User: Asp145 stands out on this target, a fibronectin type-III domain-containing protein from Blautia: an acid on a strand, flanked by Val144 and Val146, with Phe147 just beyond. The binder is a nanobody, and I number both chains sequentially as shown.
Target: MQFFADLWHDGPQAGVKYYYYVVACKNGTTYNWKPSDNKYDDDEYDVITSGCSTAATASVSNTTIGKTKITSGKSSKGKVNLKWQKVNGAAGYVVYRSTKKGSRYTKIAEITKGSTVKYTDKTAKKGKKNYYKVRAVKANEAGVDVFSAYSAAKAVKVK
Starting nanobody: QVKLEESGGGLVQAGGSLRLSCAASERTFSSYAMAWFRQAPGAEREFVAVIGWISGATYYADSVKGRFTISRDNAKVTVYLQMNNLKREDTAVYFCAVSNSIRNPRLSEFYQYWGQGTQVTVSS
What meets Asp145 at the start?

Advisor: Mostly CDR2. The backbones of the binder's Trp53, Ile54 and Ser55 all hydrogen-bond to it, as does Ser55's side chain. From CDR1, Tyr32 rests against the target's Phe147. All of this, structures and binding changes alike, comes from a prediction model and not from the lab.

User: Take Ile54, in CDR2. It nestles among the target's Gly92, Val94, Glu110, Val137 and Asp145. One design combines I54Q with two CDR3 edits: I102N, where Ile102 touches Gln13 and Val144, and L107V, where Leu107 has no steady contact. Would you expect the trio to destabilise the binder–target complex?

Advisor: Yes, the complex is predicted to be strongly destabilised, so the current lead stays the starting nanobody. The model no longer settles on a binding arrangement, leaving no new contacts to read. Putting polar side chains where two greasy ones sat may be the cause, but the three edits can't be separated.

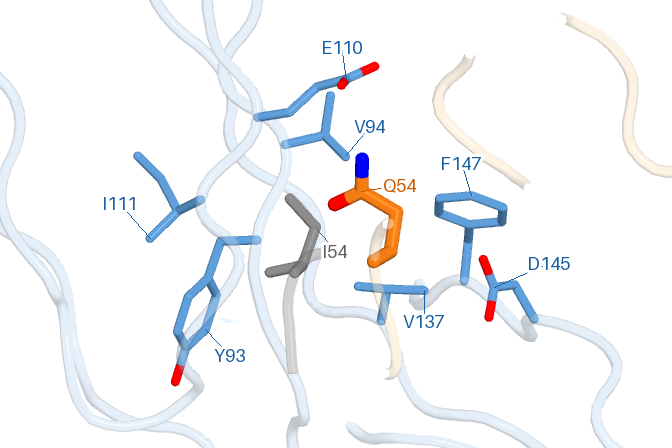
Close-up of I54Q, with the old side chain in gray, the new one in orange and target residues including Val94, Glu110, Val137 and Asp145 in blue. In every panel, a dashed line is a polar contact in that particular model; a bond that most other predictions lack is treated as absent in the text.

User: Now I54K alone. The same isoleucine goes, but lysine could pair with Glu110 or Asp145. In what direction, if any, would it move binding to the target?

Advisor: Downward, and by a large margin, in the prediction. The current lead is unchanged. Again the model finds no dependable arrangement. Nearby acids don't seem to make up for placing a charge among Val94 and Val137, which is an inference, but here a single edit carries the whole loss.

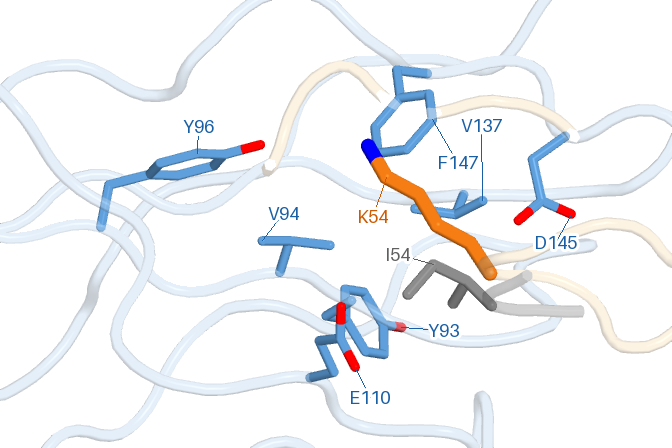
Close-up of I54K, laid onto the earlier design's pose, near the target's Val94, Glu110, Val137 and Asp145.

User: Next door in CDR2, Trp53 hydrogen-bonds to the target's Glu110 through its side chain and to Asp145 through its backbone. Tell me plainly whether W53G helps or harms the binder's binding.

Advisor: It harms it, and severely, by the model's estimate. The lead stays put. No trustworthy arrangement survives. Glycine has no side chain to offer Glu110, so losing that hydrogen bond is a likely part of the reason.

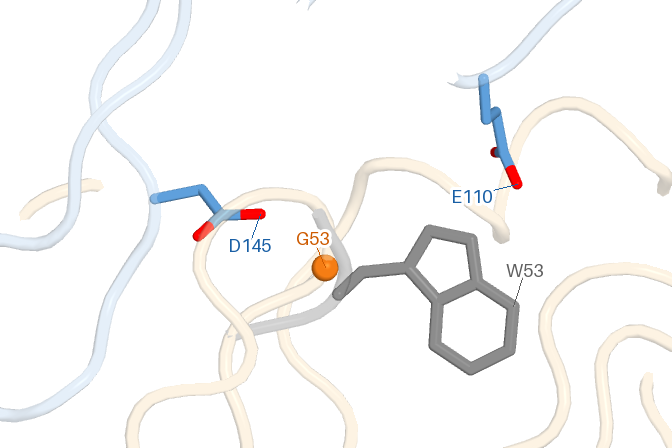
Close-up of W53G, laid onto the earlier design's pose, beside the target's Glu110 and Asp145.

User: Over to CDR1. Y32N swaps the tyrosine resting against Phe147 for a smaller, polar asparagine. Would you expect it to destabilise the complex?

Advisor: No, the complex is predicted to be much more stable, and Y32N becomes part of the current lead. The nanobody shifts a little, and Asn32 forms hydrogen bonds to Asp145's backbone from both its own backbone and its side chain. Exchanging an aromatic contact for these polar ones probably accounts for the gain.

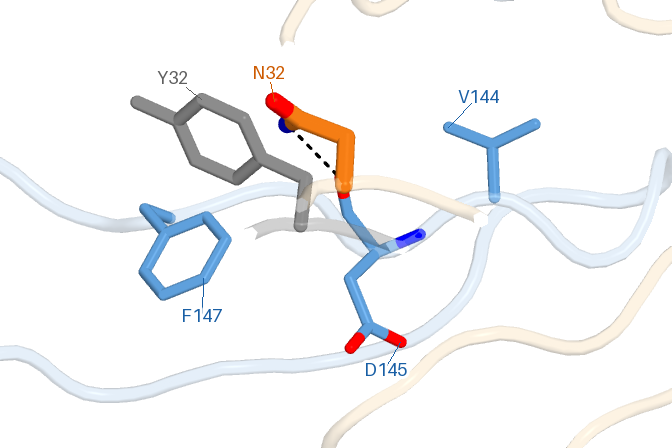
Close-up of Y32N near the target's Val144, Asp145 and Phe147.

User: One design puts that tyrosine back, N32Y, alongside two CDR2 edits: G52A, where Gly52 shares a backbone-to-backbone hydrogen bond with the target's Gly143, and W53G, removing the Glu110 partner again. In what direction would binding move?

Advisor: Sharply downward, as modelled, so the lead keeps Asn32, Gly52 and Trp53. There is no reliable arrangement to inspect. W53G was costly by itself in the starting nanobody, and N32Y undoes a predicted gain, so G52A's share can't be judged.

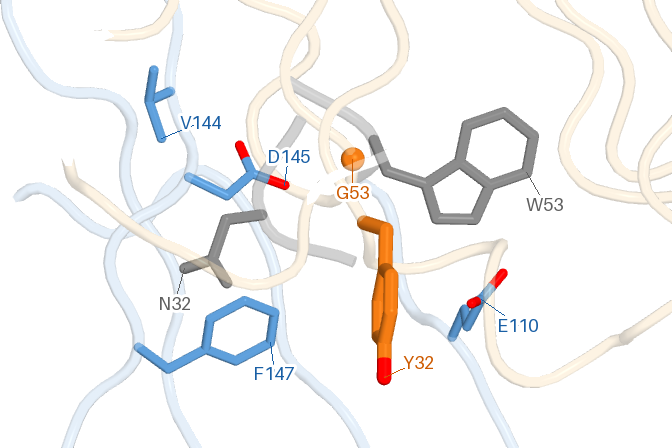
Close-up of N32Y and W53G, laid onto the earlier design's pose, near the target's Glu110, Asp145 and Phe147.

User: What about a gentler change at 54? I54L keeps the residue greasy. It comes with V50T, also in CDR2, where Val50 only grazes Ala142 and Gly143. Tell me plainly: helps or harms?

Advisor: Harms, the model says, though less drastically than the polar swaps at 54. The lead stands. Leu54 keeps its backbone hydrogen bond to Asp145 and its contacts with Glu110 and Val137, and gains Phe147, but loses Gly92 and Val94. Isoleucine's shape may simply fit better there, though V50T could contribute.

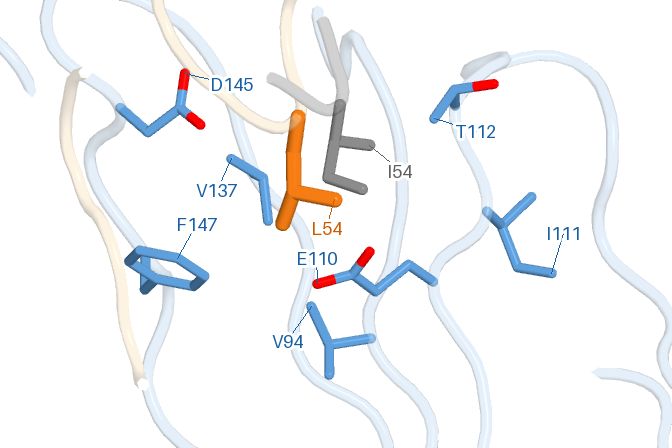
Close-up of I54L near the target's Val94, Glu110, Val137 and Phe147.

User: Two CDR3 edits come next. I102P replaces an isoleucine that now lies loosely near Asn140, Val144, Asp145 and Val146. N104D replaces an asparagine that brushes Ala58. Would you expect them to destabilise the complex?

Advisor: No, the pair is predicted to stabilise it, and both edits join the current lead. The pose shifts, and Pro102's backbone now hydrogen-bonds to Asn140, while Asp104 has no steady partner. That new bond may help, but neither edit was tested alone.

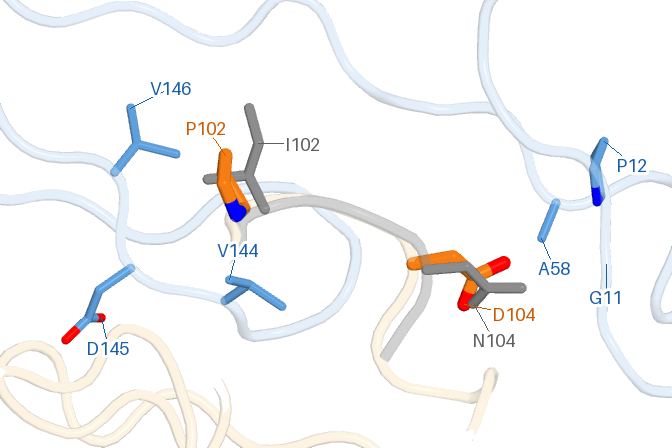
Close-up of I102P and N104D, with the old binder laid onto the new pose, near the target's Ala58, Val144, Asp145 and Val146.

User: Then T28I in CDR1. Thr28 lightly touches the target's Lys107. Which way would binding go?

Advisor: Downward, by prediction, so Thr28 stays in the lead. Ile28 still only skims Lys107. The changes lie elsewhere: Pro102 gains contact with Val144, but Ala33 loses it, and Asn32 loses both hydrogen bonds to Asp145. Those losses probably matter most, though the contacts don't show why an edit at 28 causes them.

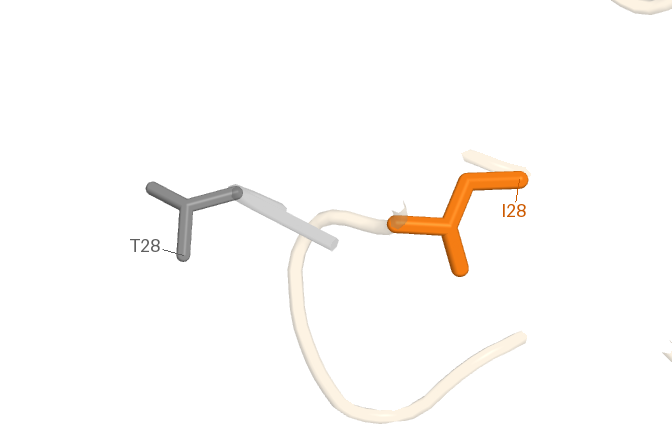
Close-up of T28I, with the old binder laid onto the new pose and no target residue close enough to be drawn.

User: Back to position 32. Asn32 now touches Phe147 as well as hydrogen-bonding to Asp145. Tell me plainly whether N32E helps or harms.

Advisor: Harms, in the model's view, and the lead keeps its asparagine. Glu32 still lies against Phe147, but both hydrogen bonds to Asp145 vanish, and Ala33 leaves Val144. An acid facing an acid is a plausible reason: like charges repel.

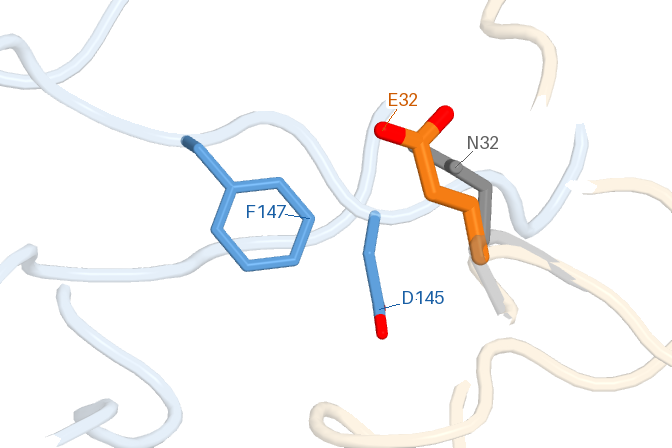
Close-up of N32E, with the old binder laid onto the new pose, near the target's Asp145 and Phe147.

User: Here is a trio away from the main contacts: S31I in CDR1, where Ser31 skims Asp145 and Phe147, plus L107Y and Q112A in CDR3, where neither residue has a steady contact. Would you expect it to destabilise the complex?

Advisor: No, the complex is predicted to be more stable, and all three edits enter the current lead. Yet Ile31 merely skims Phe147, and Tyr107 and Ala112 hold nothing steadily. The one clear gain is a hydrogen bond from Arg27's backbone to Lys107. The contacts don't say which edit is responsible.

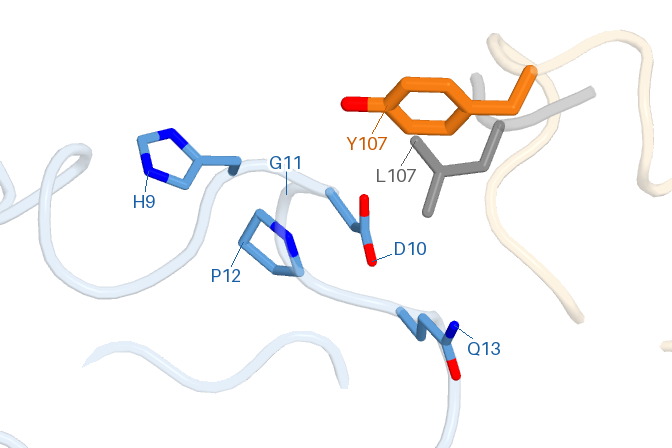
Close-up of L107Y near the target's His9, Asp10, Gly11, Pro12 and Gln13.

User: Return to CDR2 with G52D and S55G. Gly52 has its backbone pairing with Gly143; Ser55 touches Ala139 and hydrogen-bonds to Asp145 through both backbone and side chain. In what direction would the pair move binding?

Advisor: Steeply downward, in the prediction, and the lead is unchanged. The model offers no firm arrangement. Adding an acid close to Asp145 while removing Ser55's hydroxyl would plausibly hurt, but the two effects aren't separated.

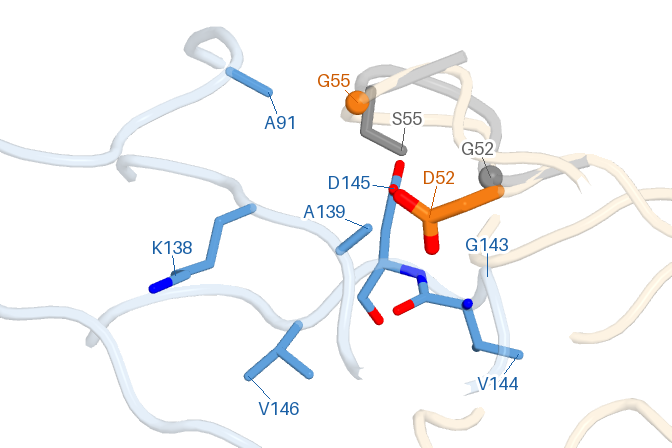
Close-up of G52D and S55G, laid onto the earlier design's pose, near the target's Ala139, Gly143 and Asp145.

User: So try the opposite charge: G52R, with S101N in CDR3, where Ser101 lightly meets Val144. Plainly, helps or harms?

Advisor: Harms, and heavily, as computed. The lead keeps Gly52 and Ser101. Arg52 does reach Asp145, but the backbone bond to Gly143 is gone and the nanobody adopts a different pose, with Asn101 skimming Trp8 and His9. Arginine's bulk at a spot that held glycine is a likely culprit, though S101N came along too.

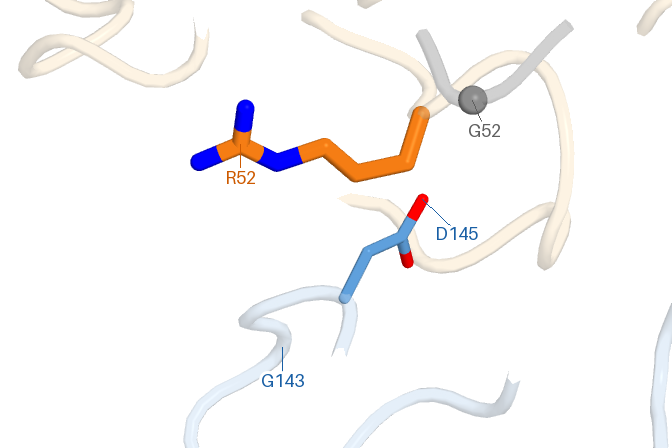
Close-up of G52R near the target's Gly143 and Asp145.

User: Suppose N32Y returns with D104N, reversing two earlier edits. Asn32 has its Asp145 hydrogen bonds and Phe147 contact; Asp104 touches nothing steadily. Would you expect this to destabilise the complex?

Advisor: Yes, a large loss of stability is predicted, so both reversals are dropped. Tyr32 keeps Phe147 but not the hydrogen bonds to Asp145, and Ala33 loses Val144. Ser30 gains a hydrogen bond to Tyr96, evidently too little. The lost Asp145 bonds are the likelier reason, since Asn104 has no steady contact either.

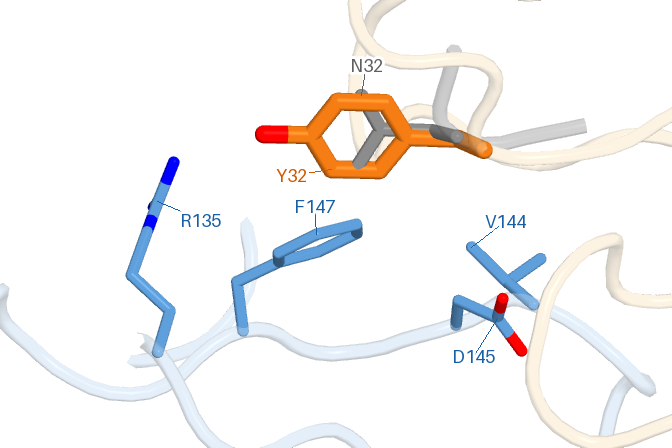
Close-up of N32Y near the target's Arg135, Val144, Asp145 and Phe147.

User: Ser30, also in CDR1, has no steady contact in the current lead. In what direction would S30Y move binding?

Advisor: Downward, according to the model, so serine stays. Tyr30 does find partners, lying against Tyr96 and hydrogen-bonding to Tyr150, but the pose shifts and Asn32 loses Phe147. New contacts may not repay the disturbance they bring.

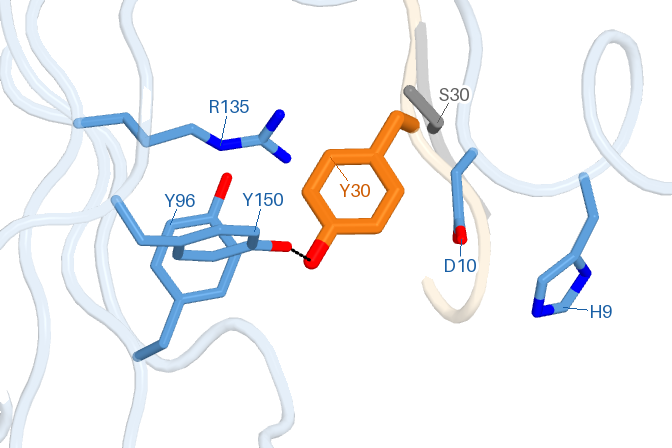
Close-up of S30Y, with the old binder laid onto the new pose, near the target's Tyr96 and Tyr150.

User: And S30Y together with T28I? Neither Thr28 nor Ser30 has a steady contact in this lead. Tell me plainly: helps or harms?

Advisor: Helps, by prediction, and both edits are carried forward. Tyr30 now lies against Trp33, Pro35 and Asp41, and its side chain hydrogen-bonds to Asp41's backbone. Ile28's backbone bonds to Lys107, Arg27 grips Lys107 through its side chain instead of its backbone, and Val2 meets Asn38. An aromatic ring beside Trp33 and Pro35 is a sensible source of gain, but only the pair shows it.

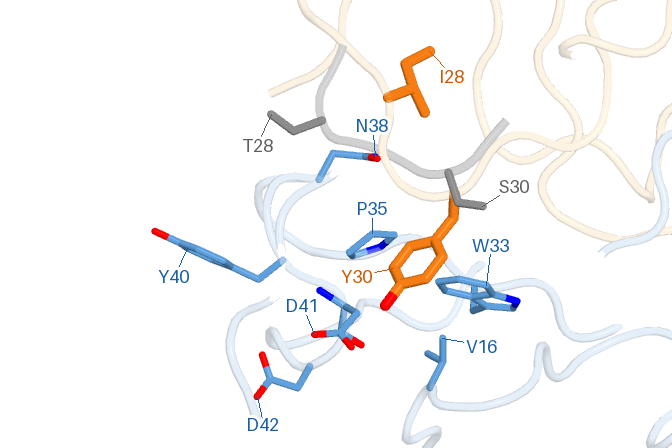
Close-up of T28I and S30Y, with the old binder laid onto the new pose, near the target's Trp33, Pro35 and Asp41.

User: Now change three at once: Y30H, giving up those Trp33 and Pro35 contacts; W53I, giving up the Glu110 hydrogen bond; and P105I in CDR3, where Pro105 touches Ala142 and Val144. Would you expect that to destabilise the complex?

Advisor: Yes, very much so, in the prediction, and the lead is kept. The model loses any clear arrangement. Isoleucine can't replace tryptophan's hydrogen bond to Glu110, which fits the earlier harm from W53G, but the blame can't be divided among the three.

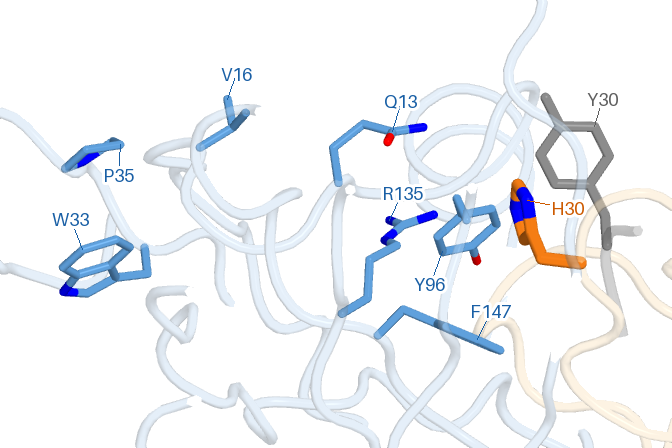
Close-up of Y30H near the target's Trp33, Pro35, Tyr96 and Phe147.

User: Which design is best overall, then?

Advisor: The one carrying Y32N, I102P, N104D, S31I, L107Y, Q112A, T28I and S30Y. It is predicted to bind far better than the starting nanobody, though whether it really binds is unknown.
Best design: QVKLEESGGGLVQAGGSLRLSCAASERIFYINAMAWFRQAPGAEREFVAVIGWISGATYYADSVKGRFTISRDNAKVTVYLQMNNLKREDTAVYFCAVSNSPRDPRYSEFYAYWGQGTQVTVSS

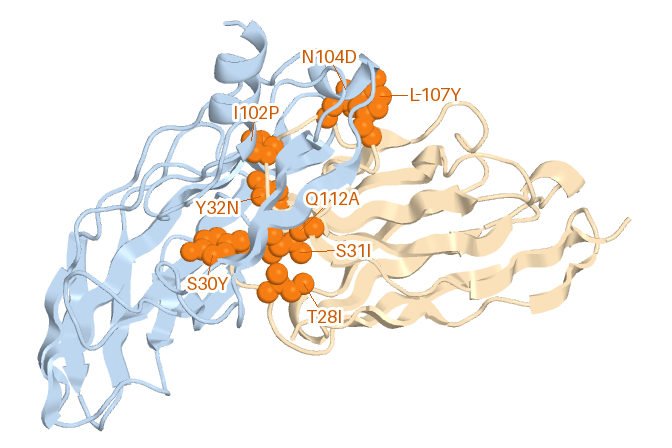
The whole final complex, with the target in pale blue, the nanobody in pale orange and the side chains that differ from the start as orange spheres.

User: What does this target want from a binder?

Advisor: The predictions favor a CDR2 that stays nearly as it began. Position 54 calls for isoleucine: lysine alone is very costly, glutamine fails in company, and even leucine, paired with V50T, loses ground. Position 53 wants tryptophan, whose side chain reaches Glu110. Position 52 seems to want glycine, since alanine, aspartate and arginine all appear in losing designs, though never alone. Ser55 has good contacts, but its one test is confounded.

In CDR1, position 32 favors a small, neutral, polar side chain that can hydrogen-bond to Asp145's backbone. Asparagine does this; tyrosine and glutamate keep only Phe147. Position 30 favors an aromatic tyrosine, but only alongside Ile28, as each edit was predicted to harm when made alone, T28I in an earlier lead.

In CDR3, proline at 102 looks favorable, with its credit shared with Asp104. The gains from positions 31, 107 and 112 remain unexplained. Above all, avoid charge at 54, acid at 32 and the loss of Trp53, and don't count a new contact as a gain until you see what it displaces.